# Exploring substitutions in a nanobody against NikO

The target is the nickel import ATP-binding protein NikO, from the Terrabacteria group.

Target sequence: MIRHTGKIVFQLADVYFSYPLEKPVLQKVNLSIFKGERVAILGVNGSGKSTLLKMLAGLLYPERGSFFAFDTAVTEKSFSDDSFSKSYHRRIGFIFQDADVQLFCSTVEEEIAFGPLQLSLPEDQVRQRINDVIDMLEIEYLRNKTPFKLSGGEKKKVAFASILVMNPEVLILDEPTNGLDPRTQRWLVELLVNLNKAGKTLITSTHNLELVQEISDRAILLDNHEIVADSTTIEILEDIELLKRVNLVDDYYHRHAGSKHTHYHTHNY

Starting nanobody, numbered sequentially along the chain: QVQLQESGGGLVQPGGSLRLSCAASGSARRLRYMGWYRQPPGKQREWVATIIGGLGEMYADSVKGRFAISRDNAKNTVYLQMNDLKPEDTAVYYCNALRGREESWGQGTQVTVSS

Predicted complex (target, then binder):
Amino acid sequence: MIRHTGKIVFQLADVYFSYPLEKPVLQKVNLSIFKGERVAILGVNGSGKSTLLKMLAGLLYPERGSFFAFDTAVTEKSFSDDSFSKSYHRRIGFIFQDADVQLFCSTVEEEIAFGPLQLSLPEDQVRQRINDVIDMLEIEYLRNKTPFKLSGGEKKKVAFASILVMNPEVLILDEPTNGLDPRTQRWLVELLVNLNKAGKTLITSTHNLELVQEISDRAILLDNHEIVADSTTIEILEDIELLKRVNLVDDYYHRHAGSKHTHYHTHNY
Amino acid sequence: QVQLQESGGGLVQPGGSLRLSCAASGSARRLRYMGWYRQPPGKQREWVATIIGGLGEMYADSVKGRFAISRDNAKNTVYLQMNDLKPEDTAVYYCNALRGREESWGQGTQVTVSS
Repeated sequence: MIRHTGKIVFQLADVYFSYPLEKPVLQKVNLSIFKGERVAILGVNGSGKSTLLKMLAGLLYPERGSFFAFDTAVTEKSFSDDSFSKSYHRRIGFIFQDADVQLFCSTVEEEIAFGPLQLSLPEDQVRQRINDVIDMLEIEYLRNKTPFKLSGGEKKKVAFASILVMNPEVLILDEPTNGLDPRTQRWLVELLVNLNKAGKTLITSTHNLELVQEISDRAILLDNHEIVADSTTIEILEDIELLKRVNLVDDYYHRHAGSKHTHYHTHNY
Repeated sequence: QVQLQESGGGLVQPGGSLRLSCAASGSARRLRYMGWYRQPPGKQREWVATIIGGLGEMYADSVKGRFAISRDNAKNTVYLQMNDLKPEDTAVYYCNALRGREESWGQGTQVTVSS
């Protein structure tokens, strides 16, 4: 049993969701996420992970059941109110799996400036925020470059800069390590650990079990559109039979001989 | 090798104010995360506030609206202005700094809120 001492940030009760003319993607989802938590959303591709994240980000709404965030009911009607919508989206930073859908400006500097300019801040304050986040993430060498010319790792850093410059309370990350080289993965893990220590709530979807312990304390396991487990990350990773049943590890599980390390592999059958 | 020195603790009545300071010295360059934790009597250390260079401030719910964290980058000094103090704010307050994977702590300063 996980004990929580912070405020509830997100609460889903008996939630169902399907896209038009498609089979259900979420069924009977019950989930509460608390301020300051590091939560991993686990499952194979097609299990509903990205849909759940989009719902938490206010991009999709329950077909049935209820959704509360920041002590307020979240519905399609709620988001028709411009003030509510702006406030909600400012508090949440969403990092998409594919950075190309998130990066659209002519230069990196413009990409980072986009969000702060929507806040009607004085131009000198916007410039200072941009300079500070560029320095923090050590991406000065990218400032004047065009996003489409960047490597996958560089695009990821710019996407983080454009989100973090807004100082969101919650970060929602969709497969954030996918396609990254090991050096960039270490950079990302270190950033997320520090952001959480600084008080941010982190919700990360992944099927990469090797890094999940470093970026989460609690794991939610999705299978067949339902939550089938919700416990500490360590307990989930130690339940090898459950991980096999939901296809997050294959029938033969790789371990380094005599090693204190365990490697997890995800395969399609 | 970052060294952190807290100051400004003391005894104060409920409703009063204190301002804590934390000066960073030694190899203090590029301290992007600085903040405060506290350890109430008989309890575990808990997070209070962090200032993140370039990104802004974050506060624990128990202190939001009453405490304000700020930083003088030229001096590598972080401040915690504590207003409307309550008995439950009684604790040893620790300054904290992060640089990559390196975490540094001060020795702490006692804050006591008592009538």

All structures and binding effects described here are computed, not measured.

## Trial 1: R32H

R32H, in the nanobody's CDR1, is expected to enhance affinity greatly. Arg32 hydrogen-bonds to the backbone of the target's Asp135 and rests against its Met136. His32 keeps the Met136 contact, lies against Asp135 and hydrogen-bonds to that residue's side chain. The backbone of the nanobody's Gly54 also gains a hydrogen bond to the target's Asp132.

A compact ring that offers both a polar edge and a flat face probably suits these neighboring acidic and hydrophobic residues better than a long, flexible arginine. This design becomes the current lead.

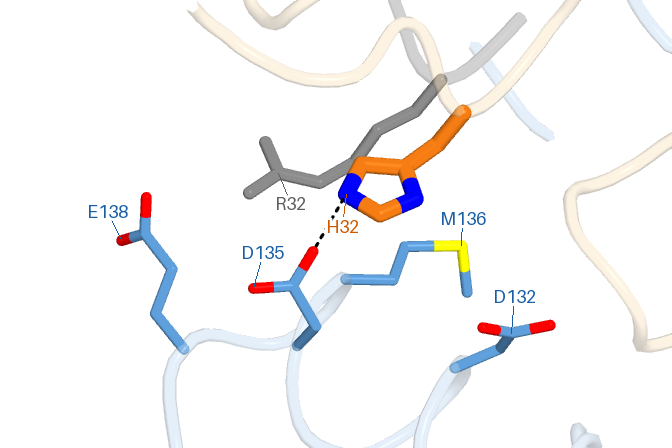
R32H beside the target's Asp132, Asp135, Met136 and Glu138, with the old side chain in gray, the new one in orange and target residues in blue. Each close-up shows one of several predicted models, with close polar atoms joined by dashes; the text counts only contacts that most of the models share.

## Trial 2: R30G

Predicted affinity is essentially unchanged by R30G, also in CDR1. Arg30 forms a salt bridge with the target's Asp132, whereas glycine makes no lasting contact. The nanobody's Tyr33 also loses touch with the target's Met136.

Salt bridges exposed to water often contribute little, because the separated charges are already well solvated, and that may apply here. The current lead keeps Arg30.

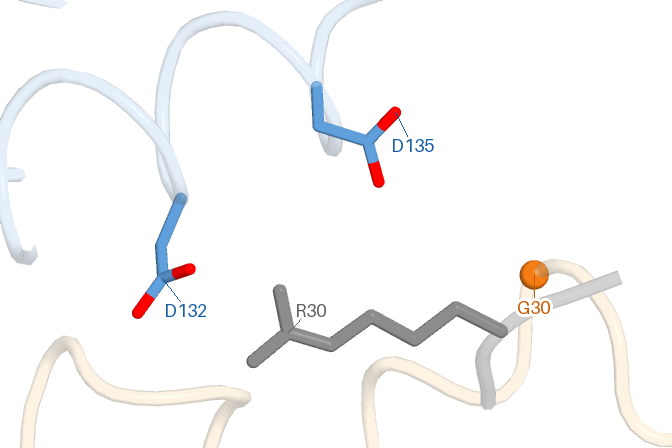
R30G with the target's Asp132 and Asp135.

## Trial 3: T50V

In CDR2, T50V is expected to reduce affinity sharply. Threonine and valine both touch the target's Ala198, but the surroundings change. The nanobody's framework residue Trp47 loses its contacts with the target's Ala198 and Gly199, and the Gly54 hydrogen bond to Asp132 disappears. New contacts, including a salt bridge from the nanobody's Asp61 to the target's Lys7, do not compensate.

Valine is about the size of threonine but has a methyl in place of the hydroxyl. That polar group may help seat the neighboring residues, though the contacts do not show how. Thr50 stays.

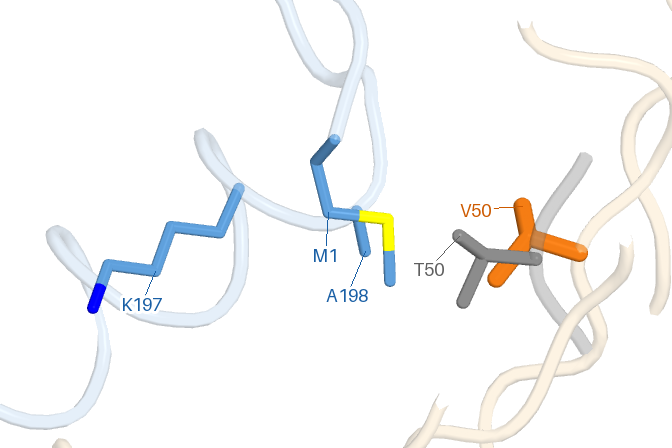
T50V with the target's Met1, Lys197 and Ala198.

## Trial 4: I52V

A large drop in affinity is predicted for I52V in CDR2. Ile52 spans the target's Met136 and Ala198, which lie on separate helices, while the shorter valine reaches only Met136. The nanobody's Tyr33 also loses contact with the target's Leu195, although its Leu55 gains one with Asp132.

Removing even one carbon can leave a gap in a snug hydrophobic patch, a likely explanation here. The current lead retains Ile52.

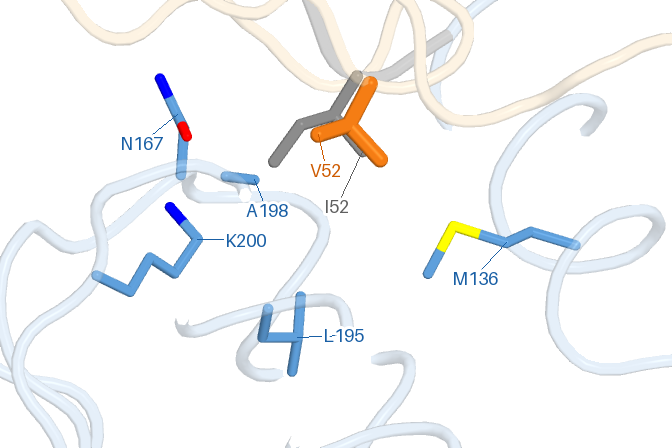
I52V among the target's Met136, Asn167, Leu195, Ala198 and Lys200.

## Trial 5: M58F

M58F, further along CDR2, is expected to reduce affinity severely. Met58 lies against the target's Lys200. With phenylalanine, the complex cannot be modelled reliably, so there are no new contacts to interpret.

Methionine can bend to follow a lysine's hydrocarbon stem, and a broad, rigid ring may not fit the same space. The substitution is dropped.

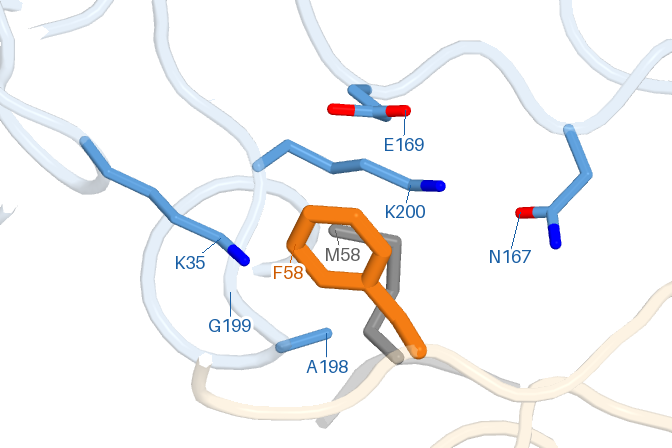
M58F near the target's Lys35, Asn167, Glu169, Ala198, Gly199 and Lys200.

## Trial 6: L98M

The CDR3 substitution L98M is expected to enhance affinity. Both side chains sit against the target's Asn194 and Lys197, and the only other change is that the nanobody's His32 no longer nestles against Asp135.

These contacts do not explain the gain. Unbranched methionine may simply follow the helix surface more closely than leucine can. The current lead now carries R32H and L98M.

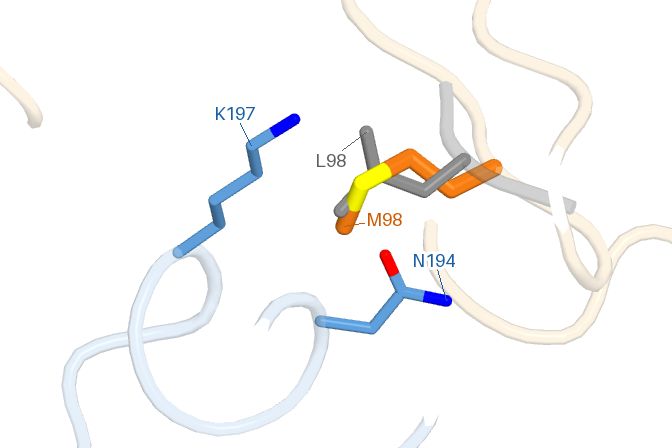
L98M against the target's Asn194 and Lys197.

## Trial 7: G56I

Predicted affinity falls with G56I in CDR2. Gly56 only grazes the target's Asn167, while isoleucine makes firm contact with it, and the nanobody's Leu55 picks up the target's Gln128. However, the nanobody's Ile52 loses Ala198 and its Tyr33 loses Leu195. His32 shifts its hydrogen bond from the side chain of Asp135 to the backbone.

A bulky, branched residue probably restricts the loop, gaining contact at the edge while disturbing the hydrophobic center. Gly56 is kept.

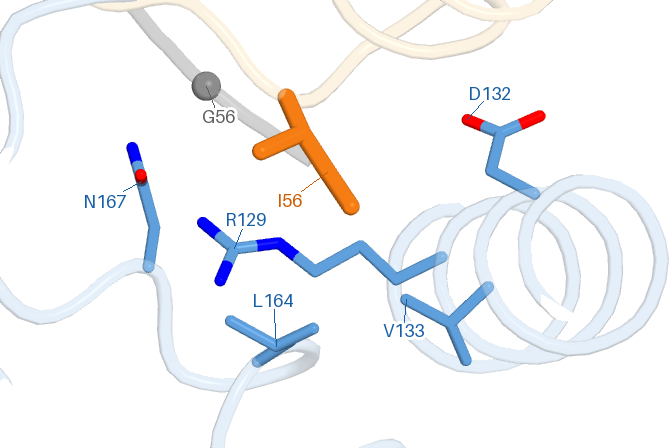
G56I with the target's Arg129, Asp132, Val133, Leu164 and Asn167.

## Trial 8: Y33M

Back in CDR1, Y33M is expected to reduce affinity. Tyr33 covers the target's Met136, Asn194, Leu195 and Ala198, whereas methionine holds only Asn194 and Leu195. The nanobody's His32 settles against Asp135 again, but this does not offset the loss.

The broad aromatic ring seems to bridge the helices in a way that a slender chain cannot. Tyr33 remains in the current lead.

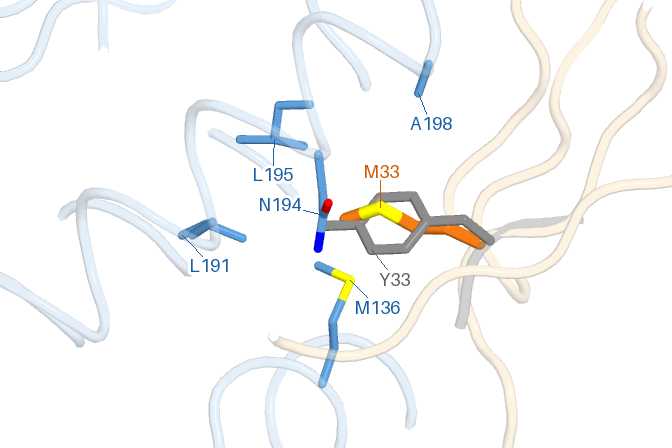
Y33M among the target's Met136, Leu191, Asn194, Leu195 and Ala198.

## Trial 9: G54L

G54L, in CDR2, is expected to leave affinity about the same. Leucine preserves the backbone hydrogen bond that glycine makes to the target's Asp132 and adds side-chain contacts with Gln128 and Asp132.

There is evidently room for a side chain, but a hydrophobic group probably earns little against these polar residues. The current lead keeps Gly54.

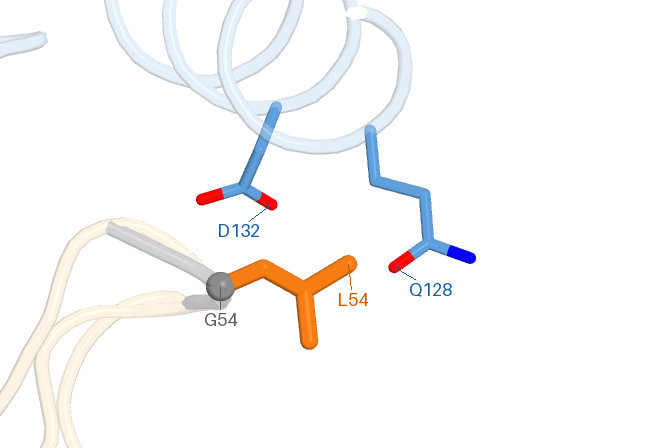
G54L beside the target's Gln128 and Asp132.

## Trial 10: I52V

Tried on the current lead, which now includes Met98, I52V is again expected to reduce affinity greatly. Where isoleucine presses against the target's Met136 and Ala198, valine only brushes them. The nanobody's Tyr33 also loses Met136, and its Met58 loses the target's Glu169.

The same result in a second background supports the inference that valine is too short for this site. Ile52 stays.

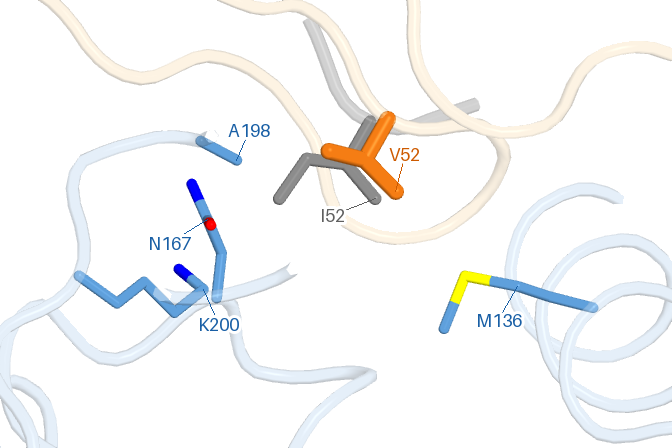
I52V with the target's Met136, Asn167, Ala198 and Lys200.

## Trial 11: L55S

With L55S in CDR2, affinity is expected to rise. Leu55 contacts the target's Arg129, Val133, Met136 and Val165, while serine makes only glancing contact with Arg129 and Asp132. Elsewhere, the nanobody's Arg99 gains a salt bridge with the target's Glu138, and its Met58 trades Glu169 for Gly199.

Giving up hydrophobic contact is usually costly, so the local contacts alone do not account for the result. Leucine may have been crowding the loop, with a small polar residue letting the rest of the nanobody settle better. L55S joins R32H and L98M in the current lead.

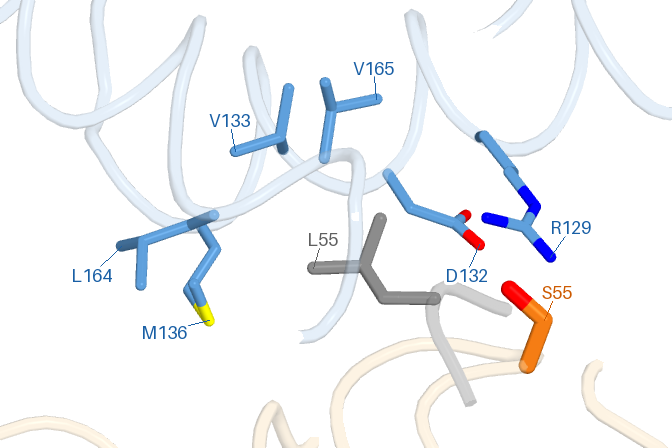
L55S near the target's Arg129, Asp132, Val133, Met136, Leu164 and Val165.

## Trial 12: Y33V

The CDR1 substitution Y33V brings a steep decline in predicted affinity. Valine keeps tyrosine's contacts with the target's Asn194 and Ala198 and adds Lys197, but loses Met136 and Leu195. The nanobody shifts on the target, breaking the contacts of its Arg30 with Asp132, His32 with Met136 and Trp47 with Ala198. New hydrogen bonds from its Tyr37 to Lys197 and Thr50 to the Ala198 backbone do not make up for this.

As with methionine, a smaller side chain appears unable to cover the surface that tyrosine does. The current lead is unchanged.

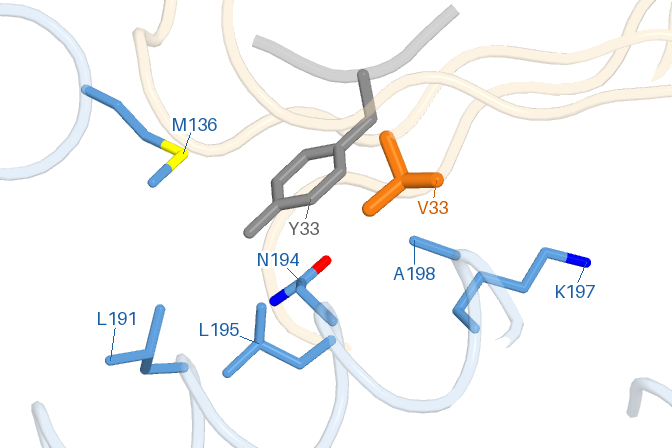
Y33V among the target's Met136, Leu191, Asn194, Leu195, Lys197 and Ala198.

## Trial 13: I52K

I52K in CDR2 is expected to reduce affinity drastically. Ile52 fits against the target's Met136 and Ala198, but with lysine no trustworthy binding arrangement emerges.

Lysine has the length that valine lacks, yet it would bring a positive charge into a largely hydrophobic site near the target's Lys200. The cost of burying that charge is a plausible cause. Ile52 is retained.

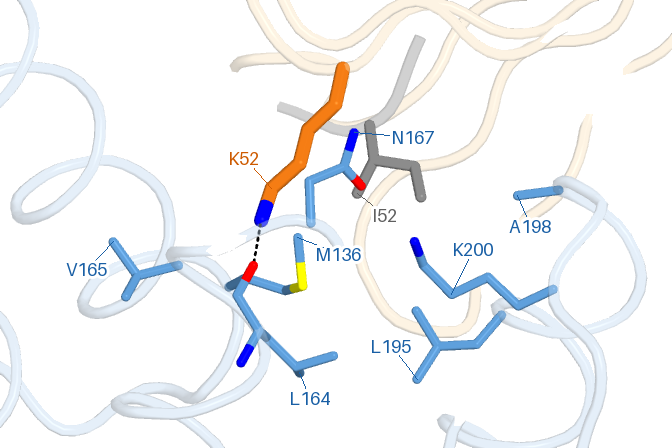
I52K with the target's Met136, Leu164, Val165, Asn167, Leu195, Ala198 and Lys200.

## Trial 14: I52Y

Little change in affinity is expected from I52Y, at the same CDR2 position. Tyrosine keeps isoleucine's contact with the target's Met136 and gives up Ala198, instead touching and hydrogen-bonding to Asn167 and Lys200. The nanobody's Met58 now reaches Ala198, and its His32 gains hydrogen bonds to the backbone of Asp135 and Met136. In exchange, its Tyr33 loses Met136 and its Gly54 loses the bond to Asp132.

These gains and losses seem to balance. Unlike valine or lysine, tyrosine supplies ample bulk without a charge. With no clear advantage from the change, the current lead keeps Ile52.

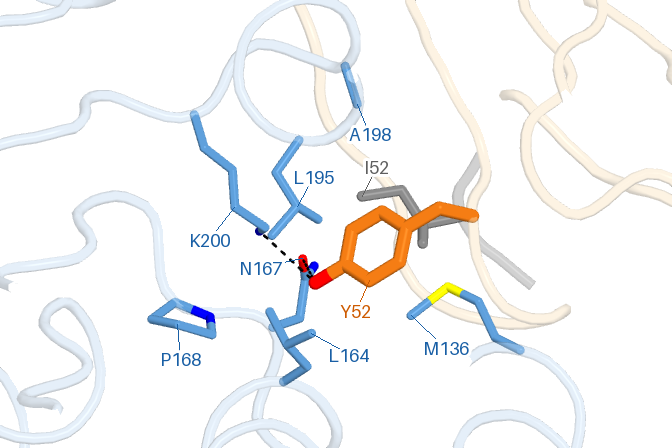
I52Y with the target's Met136, Leu164, Asn167, Pro168, Leu195, Ala198 and Lys200.

## The resulting design

The best design overall is the one from trial 11, combining R32H, L55S and L98M. Its interface is modelled with confidence, and its predicted affinity is far higher than that of the starting nanobody.

Final sequence: QVQLQESGGGLVQPGGSLRLSCAASGSARRLHYMGWYRQPPGKQREWVATIIGGSGEMYADSVKGRFAISRDNAKNTVYLQMNDLKPEDTAVYYCNAMRGREESWGQGTQVTVSS

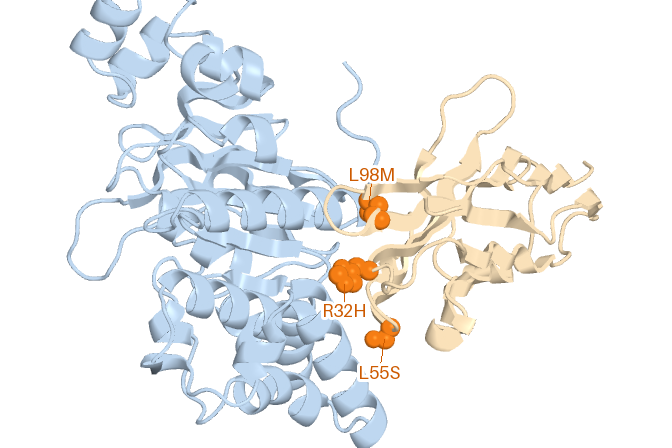
The whole final complex, with the target in pale blue, the nanobody in pale orange and the side chains that differ from the start as orange spheres.

## What NikO wants from a binder

The predictions favor close coverage of the patch formed by the target's Met136, Leu195 and Ala198. On the nanobody, this calls for a broad tyrosine ring at position 33 and a sufficiently large, uncharged residue at 52, either isoleucine or tyrosine. Around that center, they favor histidine at 32 against the target's Asp135, threonine at 50 beside Ala198, and flexible methionines at 58 and 98 along Lys200 and Lys197. Small residues are preferred at 55 and 56, while positions 30 and 54 tolerate the changes tried.

The final model also has salt bridges from the nanobody's Arg29 and Arg99 to the target's Glu138, Asp61 to Lys35, Arg101 to Glu190 and Glu103 to Lys197, though their individual value is untested.

The predictions argue against shrinking positions 33 or 52, placing a positive charge at 52, removing the hydroxyl at 50, or introducing a bulky branch at 56 or a rigid ring at 58. They favor preserving the fit at the hydrophobic center over adding contacts at its edge.